A leucine near the N terminus of the target, an EAL domain-containing protein from Pluralibacter, sits ringed by side chains of a 115-residue nanobody. The rest of the site is mostly a helical face, together with the target's C-terminal tail. None of these binders has been made or tested: structures and binding outcomes alike are predictions.

Target sequence: MQTDNCPETASQETLSPPEEVRVTGFRLELIHFLRRPLHGVREVLSEVSAGVAAEDFFRDLSEESKKQLFCQQMASVLPLSGRYTLNLSVSMLADAAFVEQILAQKLGRKIIIEIQDPGSLLRLNSVEQQTIFTAVKRLSAGEYQVWLDDLYPEHLYAWSRSGLIFDAVKIDCHLFRQFSQSAAVFARLVRRYRDAGKMVVVEGVESSEDYIICLRSAADALQGYFFRQEWRRLSLH

Starting binder: QLQLVESGGGLVQAGGSMRLSCAASRNIVKFVMGWHRQAPGKQRELVAKILVFRAKYADSVKGRFTISRDNTKNTVYLQMNSLKVEDTAVYYCAARELGSSETYWGQGTQVTVSS

A model of the two together, with the target as the first chain:
Amino acid sequence: MQTDNCPETASQETLSPPEEVRVTGFRLELIHFLRRPLHGVREVLSEVSAGVAAEDFFRDLSEESKKQLFCQQMASVLPLSGRYTLNLSVSMLADAAFVEQILAQKLGRKIIIEIQDPGSLLRLNSVEQQTIFTAVKRLSAGEYQVWLDDLYPEHLYAWSRSGLIFDAVKIDCHLFRQFSQSAAVFARLVRRYRDAGKMVVVEGVESSEDYIICLRSAADALQGYFFRQEWRRLSLH
Amino acid sequence: QLQLVESGGGLVQAGGSMRLSCAASRNIVKFVMGWHRQAPGKQRELVAKILVFRAKYADSVKGRFTISRDNTKNTVYLQMNSLKVEDTAVYYCAARELGSSETYWGQGTQVTVSS
Repeated sequence: MQTDNCPETASQETLSPPEEVRVTGFRLELIHFLRRPLHGVREVLSEVSAGVAAEDFFRDLSEESKKQLFCQQMASVLPLSGRYTLNLSVSMLADAAFVEQILAQKLGRKIIIEIQDPGSLLRLNSVEQQTIFTAVKRLSAGEYQVWLDDLYPEHLYAWSRSGLIFDAVKIDCHLFRQFSQSAAVFARLVRRYRDAGKMVVVEGVESSEDYIICLRSAADALQGYFFRQEWRRLSLH
Repeated sequence: QLQLVESGGGLVQAGGSMRLSCAASRNIVKFVMGWHRQAPGKQRELVAKILVFRAKYADSVKGRFTISRDNTKNTVYLQMNSLKVEDTAVYYCAARELGSSETYWGQGTQVTVSS
């Protein structure tokens, strides 16, 4: 179908970014390791314009915009020291060409892959699920660490069918709040999650009390507002 | 300041191939890099651009031209295959840092495609 964008006109495209993206910058949140000598690992999170509901904005992004945002995040952190986790959705993992492009960069020493929506696997049939597992295995073989973010107990069996032990699994802030009412209950949750990952990362740590609960568990790393003095920000204007 | 120097232009017969290079004076990792061209009597137009590994092309060159970059050499390439007389133009390397409105330009390299 012909659009009204004649290629030979004076209004030809420039190097300008796509106009529909309202990402203003990136917040680099520290992942604080308790018992391992790992430093300088941060998660890259996108910031949006004031007045934009972030959850709605990111939910409504096209697949191509999500992939472009991934490249913008990568471009922004590659010049920096340290290691960075970047978020991929299950739908992006299903794109074999995109996974091959990530592999071709050979950046596993710098970039860690977080699967941001592990629950989406449950909406796939078994053939589609095997495509996702194959993508993860390829990333791992290419020396990228792969982490599972936002993992709930009901997701554990589905992901266990991959035959993989992930490099890390994350307990999100809502699950942390729910289970941290008892240190013993939380410690049992952490031990259960360790069956799926080599490390357990806890999100939503906001206070000294939260820190102590995590320290008394088998958790390996923490993330949250408690560490806000260690966050960094990058602006895109 | 970022300085860009193009090379590789010249005369080529229609149907032939040519590779342009653009050397940057410093690290280009966070730049959107691109090639533009300006034919006689026409306005400058985007040919191709690339951020990390994602490229976009003008419709007139899709399938024939390939942009690539080597960040370790601070260099961007344009591989031009199946050249046509209408590809004759001065080709300019361009760079824009993410989050900036400023574009840096090279001085250009002439590509002439003869029939």

Numbering runs sequentially along each chain and follows no antibody scheme. Every edit is to the binder, and the starting design is the first running best.

## Round 1: Lys30Arg

Problem: Would the Lys30Arg variant be predicted to bind less well than the running best?

Solution: No, it is predicted to bind better, and the edit is kept. In CDR1, lysine only grazes target Ala75 and Pro79, whereas arginine packs against Pro79. Its flat guanidinium group may offer the proline ring more surface at the same charge. Binder Ala94 meanwhile loses contact with target Leu15.

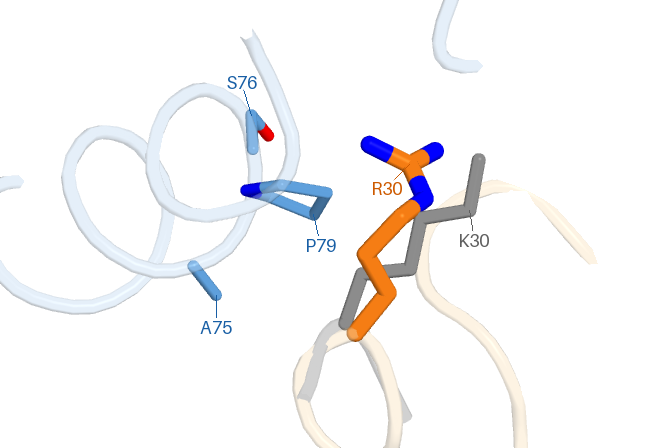
Lys30Arg beside target Ala75, Ser76 and Pro79, with the old side chain gray, the new one orange and the target's residues blue. Each close-up shows one of several predicted models, with close polar atoms joined by dashes; a bond that most other predictions lack is treated as absent in the text.

## Round 2: Arg96Thr

Problem: Is the Arg96Thr variant expected to bind worse?

Solution: No, about equally, and the running best stands. The CDR3 arginine packs against and hydrogen-bonds to target Leu15 and Ser16, and forms a salt bridge with Glu20. Threonine makes no lasting contact, the binder shifts, and its Val32, Leu46 and Lys49 lose contacts too. The contacts do not explain why this costs so little.

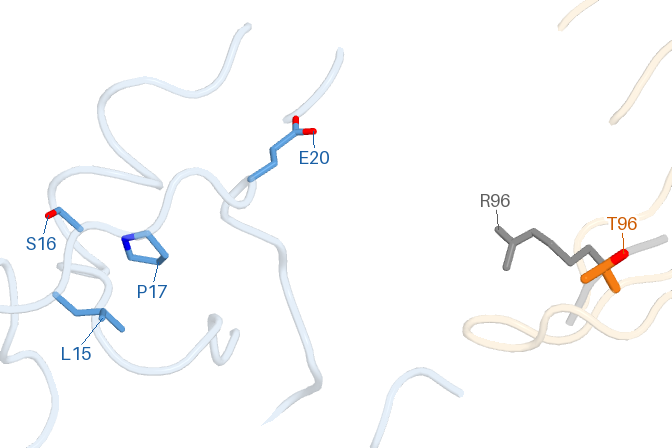
Arg96Thr beside target Leu15, Ser16, Pro17 and Glu20.

## Round 3: Val29Ala, Arg54Tyr, Thr103Val

Problem: Would you expect Val29Ala, Arg54Tyr and Thr103Val together to destabilise the complex?

Solution: No, it is predicted to be stabilised, and all three are carried forward. In CDR2, Arg54 forms a salt bridge with target Glu64 but lies near the positive Lys67. Tyrosine hydrogen-bonds to Glu64 and packs along target Lys67, Gln68 and Cys71, perhaps relieving repulsion. Binder Ala29 keeps target Leu78 but loses Pro79, while binder position 103 only brushes target Leu15 either way. The binder also shifts, and no single edit can take the credit.

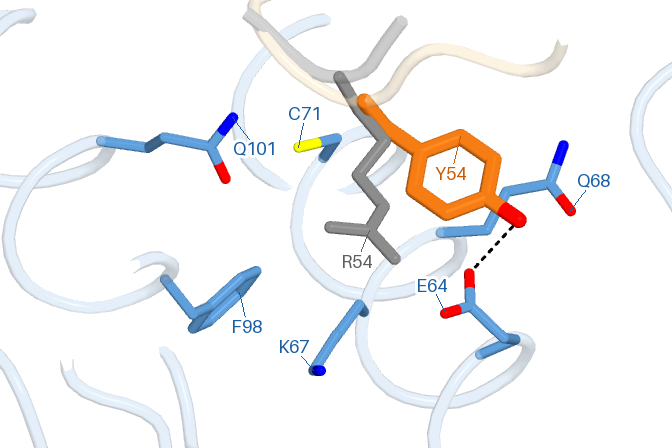
Arg54Tyr beside target Glu64, Lys67, Gln68 and Cys71.

## Round 4: Ala29Val

Problem: With Ala29Val, would the binder be predicted to hold the target more firmly?

Solution: Yes, more firmly, and this becomes the running best. Alanine reaches only target Leu78, while the restored CDR1 valine spans Leu78 and Pro79. Its extra methyl groups probably cover this nonpolar patch better, which suggests that the previous gain comes from one or both of the other edits.

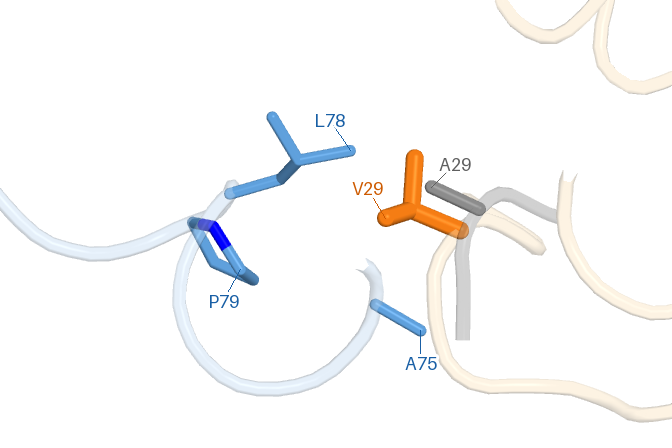
Ala29Val beside target Ala75, Leu78 and Pro79.

## Round 5: Tyr54Thr

Problem: True or false: Tyr54Thr would outperform the running best in predicted binding.

Solution: False, it would fall far short, so tyrosine stays. Both side chains lie against target Lys67, Gln68 and Cys71, but the small threonine presumably covers less of the helix. Binder Val29 also loses target Pro79, and binder Phe53 loses target Met74, although binder Arg30 gains a hydrogen bond to the backbone of target Ser76.

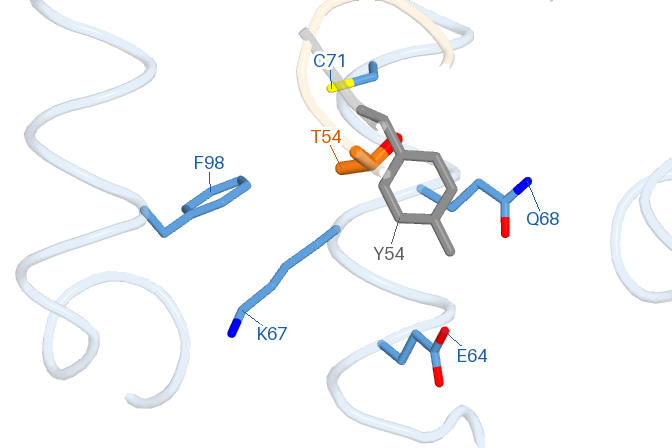
Tyr54Thr beside target Glu64, Lys67, Gln68 and Cys71.

## Round 6: Phe53Tyr, Arg96Tyr, Leu98Lys

Problem: Would a variant with Phe53Tyr, Arg96Tyr and Leu98Lys be predicted to bind less well?

Solution: Yes, far less well, and it is dropped. It cannot be placed reliably, so only the old contacts offer clues. Binder Phe53 occupies a largely nonpolar pocket that includes target Phe70, Met74, Phe98 and Ile102. Binder Arg96 meets target Leu15 and Ser16, and binder Leu98 meets target Gln72 and Leu236. Burying a hydroxyl at 53 or a charge at 98 could be costly, but the effects cannot be separated.

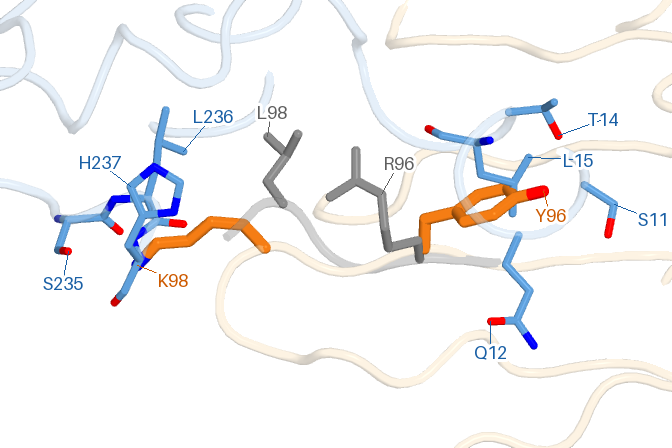
Leu98Lys and Arg96Tyr, laid onto the earlier design's pose, with target Thr14, Leu15, Ser235 and Leu236.

## Round 7: Val29Ile, Lys49Tyr, Ala95Leu

Problem: Is a variant with Val29Ile, Lys49Tyr and Ala95Leu expected to bind worse?

Solution: Yes, worse, and none is kept. In CDR2, Lys49 hydrogen-bonds to the backbone of target Thr14 and rests against Leu15, whereas tyrosine only skims the surface. Binder Ile29 keeps target Leu78 but misses Pro79, and binder Leu51 loses target Ala75. Binder position 95 hardly meets target Leu15 with either side chain. Any of the lost contacts might contribute.

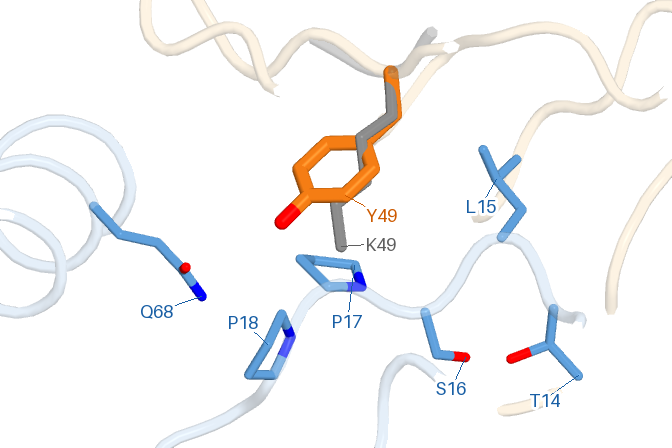
Lys49Tyr beside target Thr14, Leu15, Pro17, Pro18 and Gln68.

## Round 8: Leu98Asp

Problem: Would you expect Leu98Asp to destabilise the complex?

Solution: Yes, it is predicted to be greatly destabilised, so leucine stays. This CDR3 leucine packs against target Gln72 and Leu236. Aspartate hydrogen-bonds to Gln72 but gives up the packing, and the backbone hydrogen bond between binder Gly99 and target Leu236 disappears. A short, charged side chain seems poorly suited to holding the tail's leucine.

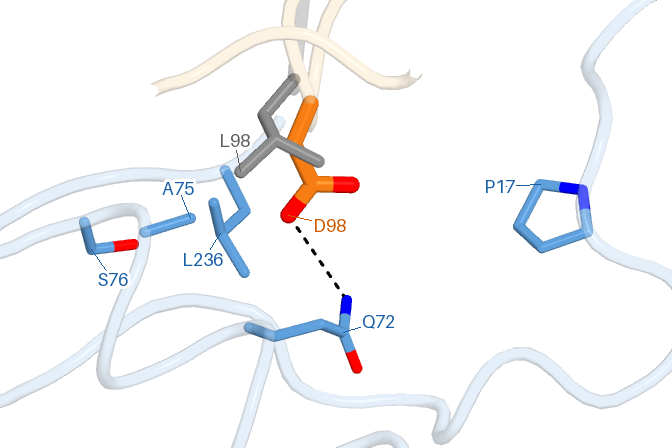
Leu98Asp beside target Gln72, Ala75 and Leu236.

## Round 9: Arg96Phe

Problem: With Arg96Phe, would the binder be predicted to hold on more firmly?

Solution: No, less firmly, and arginine remains. Phenylalanine cannot replace the side-chain hydrogen bond to the backbone of target Leu15, and finds no stable contact of its own. Binder His36 also loses Leu15. Since threonine is tolerated here in an earlier design, the bulky ring may matter more than the missing bond.

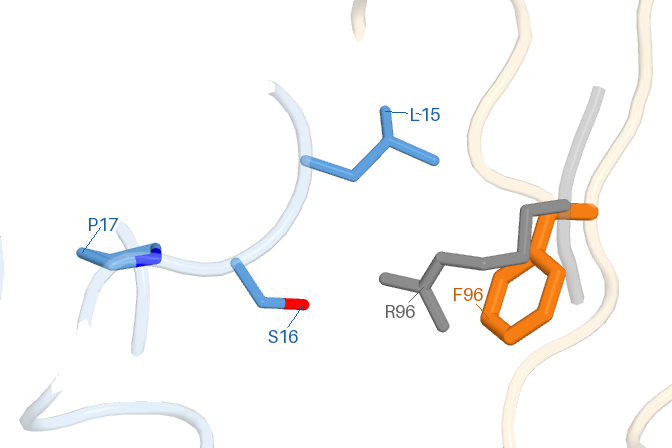
Arg96Phe beside target Leu15, Ser16 and Pro17.

## Round 10: Arg96Leu, Leu98Ile, Gly99Ser

Problem: True or false: Arg96Leu, Leu98Ile and Gly99Ser together would outperform the running best in predicted binding.

Solution: False, they would badly underperform, and are discarded. Binder Leu96 still packs against target Leu15, but without arginine's hydrogen bond. Binder Ile98 only grazes target Ala75 and Leu236, and Ser99 lacks glycine's backbone bond to that tail leucine. Altered branching and reduced backbone freedom may loosen CDR3 from the tail, though no edit is isolated.

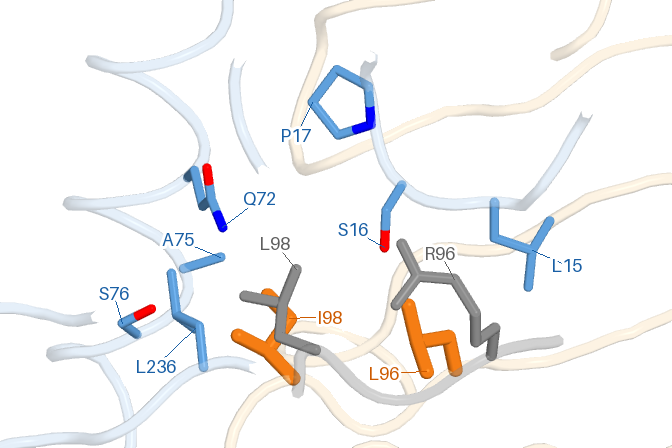
Arg96Leu and Leu98Ile beside target Leu15, Ser16, Gln72, Ala75 and Leu236.

## Round 11: Arg30Phe, Val32Leu, Lys49Tyr

Problem: Would a variant with Arg30Phe, Val32Leu and Lys49Tyr be predicted to bind less well?

Solution: Yes, far less well, and the running best stands. Beforehand, binder Arg30 rests on target Pro79, while binder Val32 and Lys49 both meet target Leu15. Larger side chains might crowd that leucine, but the variant has no dependable placement from which to read a cause.

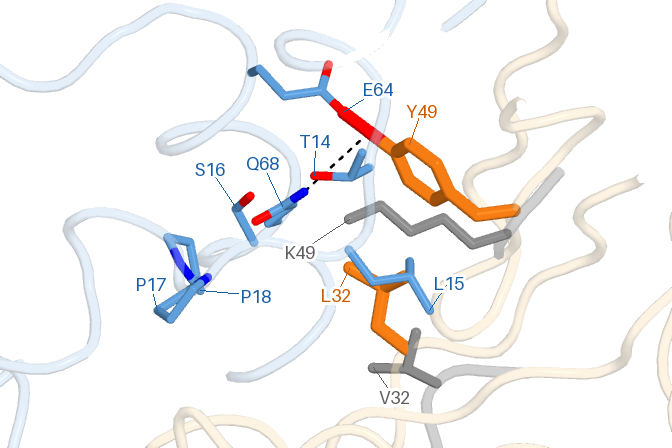
Lys49Tyr and Val32Leu beside target Thr14, Leu15, Ser16 and Pro17.

## Round 12: Arg30Asp

Problem: Is the Arg30Asp variant expected to bind worse?

Solution: Yes, far worse, so arginine is retained. Aspartate still meets target Pro79, but binder Val29, Phe53 and Gly99 lose their respective contacts with target Pro79, Met74 and Leu236. New packing by binder Val52 and Leu98 does not compensate. A long, positive side chain seems preferred, although no acidic partner appears among its contacts.

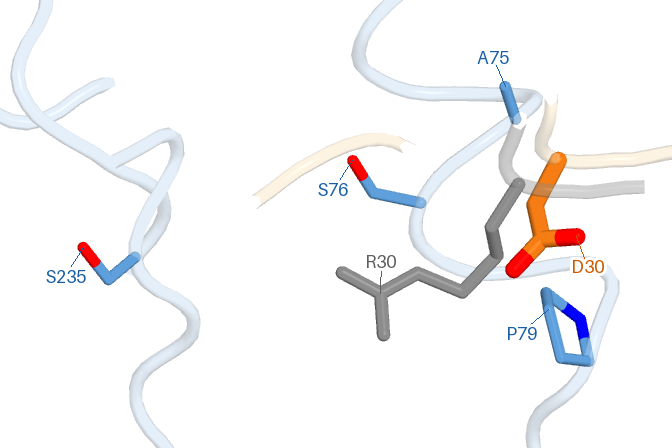
Arg30Asp beside target Ala75, Ser76, Pro79 and Ser235.

## Round 13: Val32Ser

Problem: Would you expect Val32Ser to destabilise the complex?

Solution: Yes, it is predicted to be destabilised, and the edit is dropped. The CDR1 valine packs against target Leu15, which serine scarcely reaches. The smaller, polar side chain probably leaves that leucine less well buried.

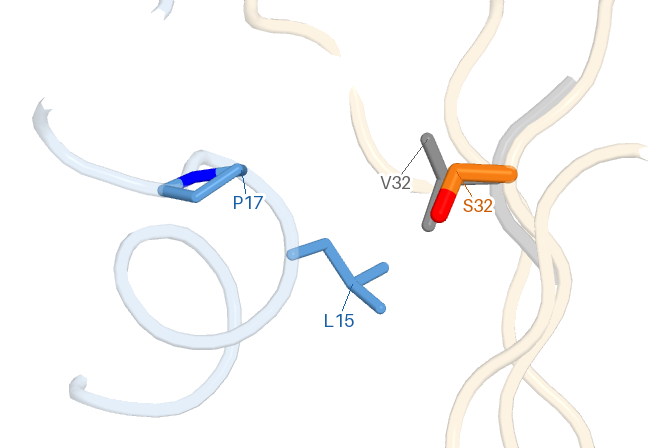
Val32Ser beside target Leu15 and Pro17.

## Round 14: Arg30Trp, Tyr54Ile, Ala95Asp

Problem: With Arg30Trp, Tyr54Ile and Ala95Asp, would the binder be predicted to hold on more firmly?

Solution: No, far less firmly, and none is carried forward. No trustworthy arrangement emerges, so the new contacts are unknown. The edits replace the arginine on target Pro79, remove the ring along target Lys67, Gln68 and Cys71, and add a charge where alanine just brushes target Leu15. Any of these could be responsible.

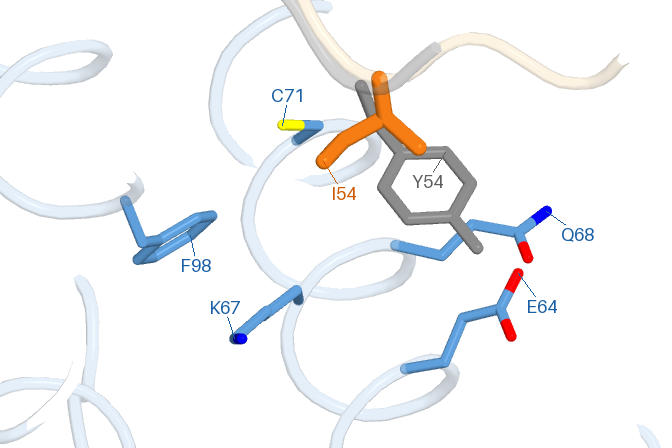
Tyr54Ile beside target Glu64, Lys67, Gln68 and Cys71.

## Round 15: Ala94Leu

Problem: True or false: Ala94Leu would outperform the running best in predicted binding.

Solution: False, it would underperform, so alanine stays. At the base of CDR3, alanine packs against target Leu15, whereas leucine holds no consistent contact. The binder shifts, and its Val32, His36 and Lys49 all lose their packing with Leu15. The larger side chain likely takes up room that the target's leucine needs.

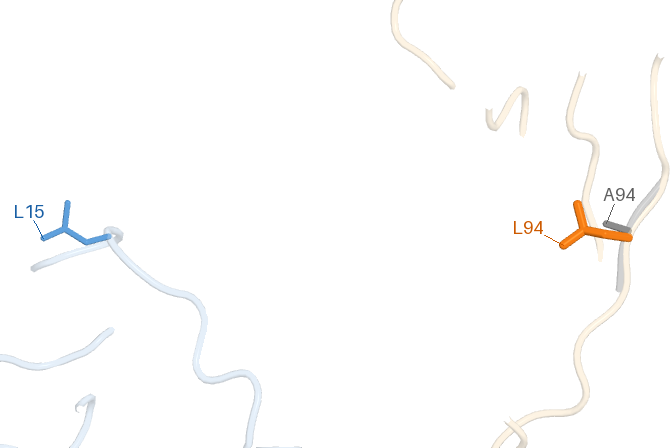
Ala94Leu beside target Leu15.

## Round 16: Leu51Phe

Problem: Would the Leu51Phe variant be predicted to bind less well than the running best?

Solution: Yes, far less well, and it is not kept. The CDR2 leucine sits against target Cys71, Gln72 and Ala75. Phenylalanine trades Ala75 for Gln68, and the binder shifts. Its Lys49 and Lys56 gain salt bridges with target Glu64, but its Val29 and Arg30 leave the target's Leu78–Pro79 patch. The ring appears too large to let both loops sit as before.

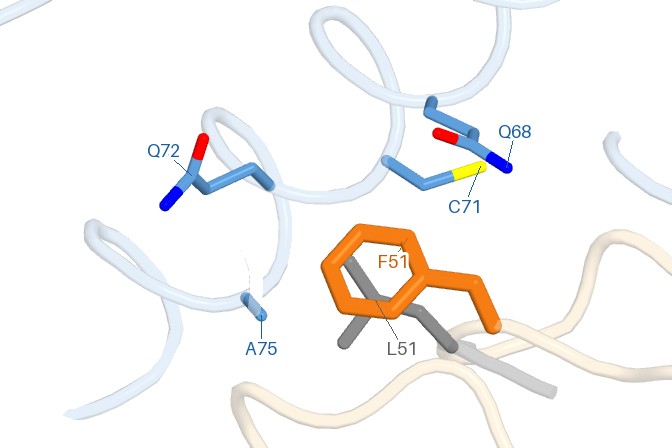
Leu51Phe beside target Gln68, Cys71, Gln72 and Ala75.

## What the target wants

The best design overall comes from round 4 and differs from the start by Lys30Arg, Arg54Tyr and Thr103Val. It is predicted to bind far better than the start, with moderate confidence in the modelled interface.

Final binder: QLQLVESGGGLVQAGGSMRLSCAASRNIVRFVMGWHRQAPGKQRELVAKILVFYAKYADSVKGRFTISRDNTKNTVYLQMNSLKVEDTAVYYCAARELGSSEVYWGQGTQVTVSS

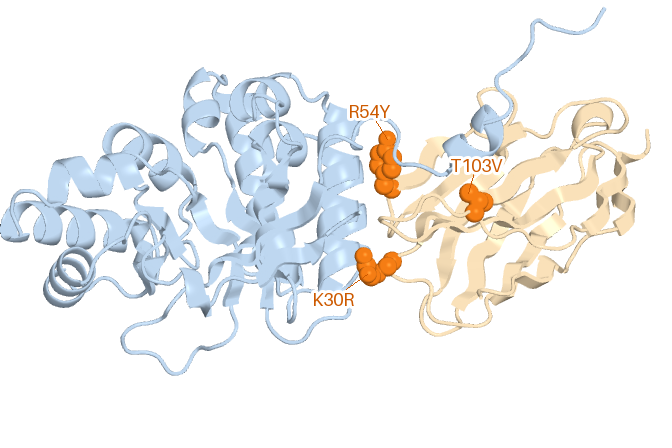
The whole final complex, with the target pale blue, the binder pale orange and the side chains that differ from the start as orange spheres.

Around target Leu15, the predictions favor a nonpolar cradle with room inside, using valine at binder position 32 and a small alanine at 94. Nearby, binder position 96 accepts arginine or threonine better than phenylalanine.

Along the target's helices, they favor leucine at binder position 51 and tyrosine over threonine at 54. Binder Phe53 fills the nonpolar pocket, though it is never edited alone. At target Leu78 and Pro79, the preferred binder pair is Val29 and Arg30. At the tail, they favor binder Leu98, with Gly99 bonded to the backbone of target Leu236.

The predictions argue against negative charge at binder positions 30 and 98, extra bulk at 51 and 94, and small polar side chains at 32 and 54. Here, a new hydrogen bond or salt bridge tends not to make up for lost nonpolar packing.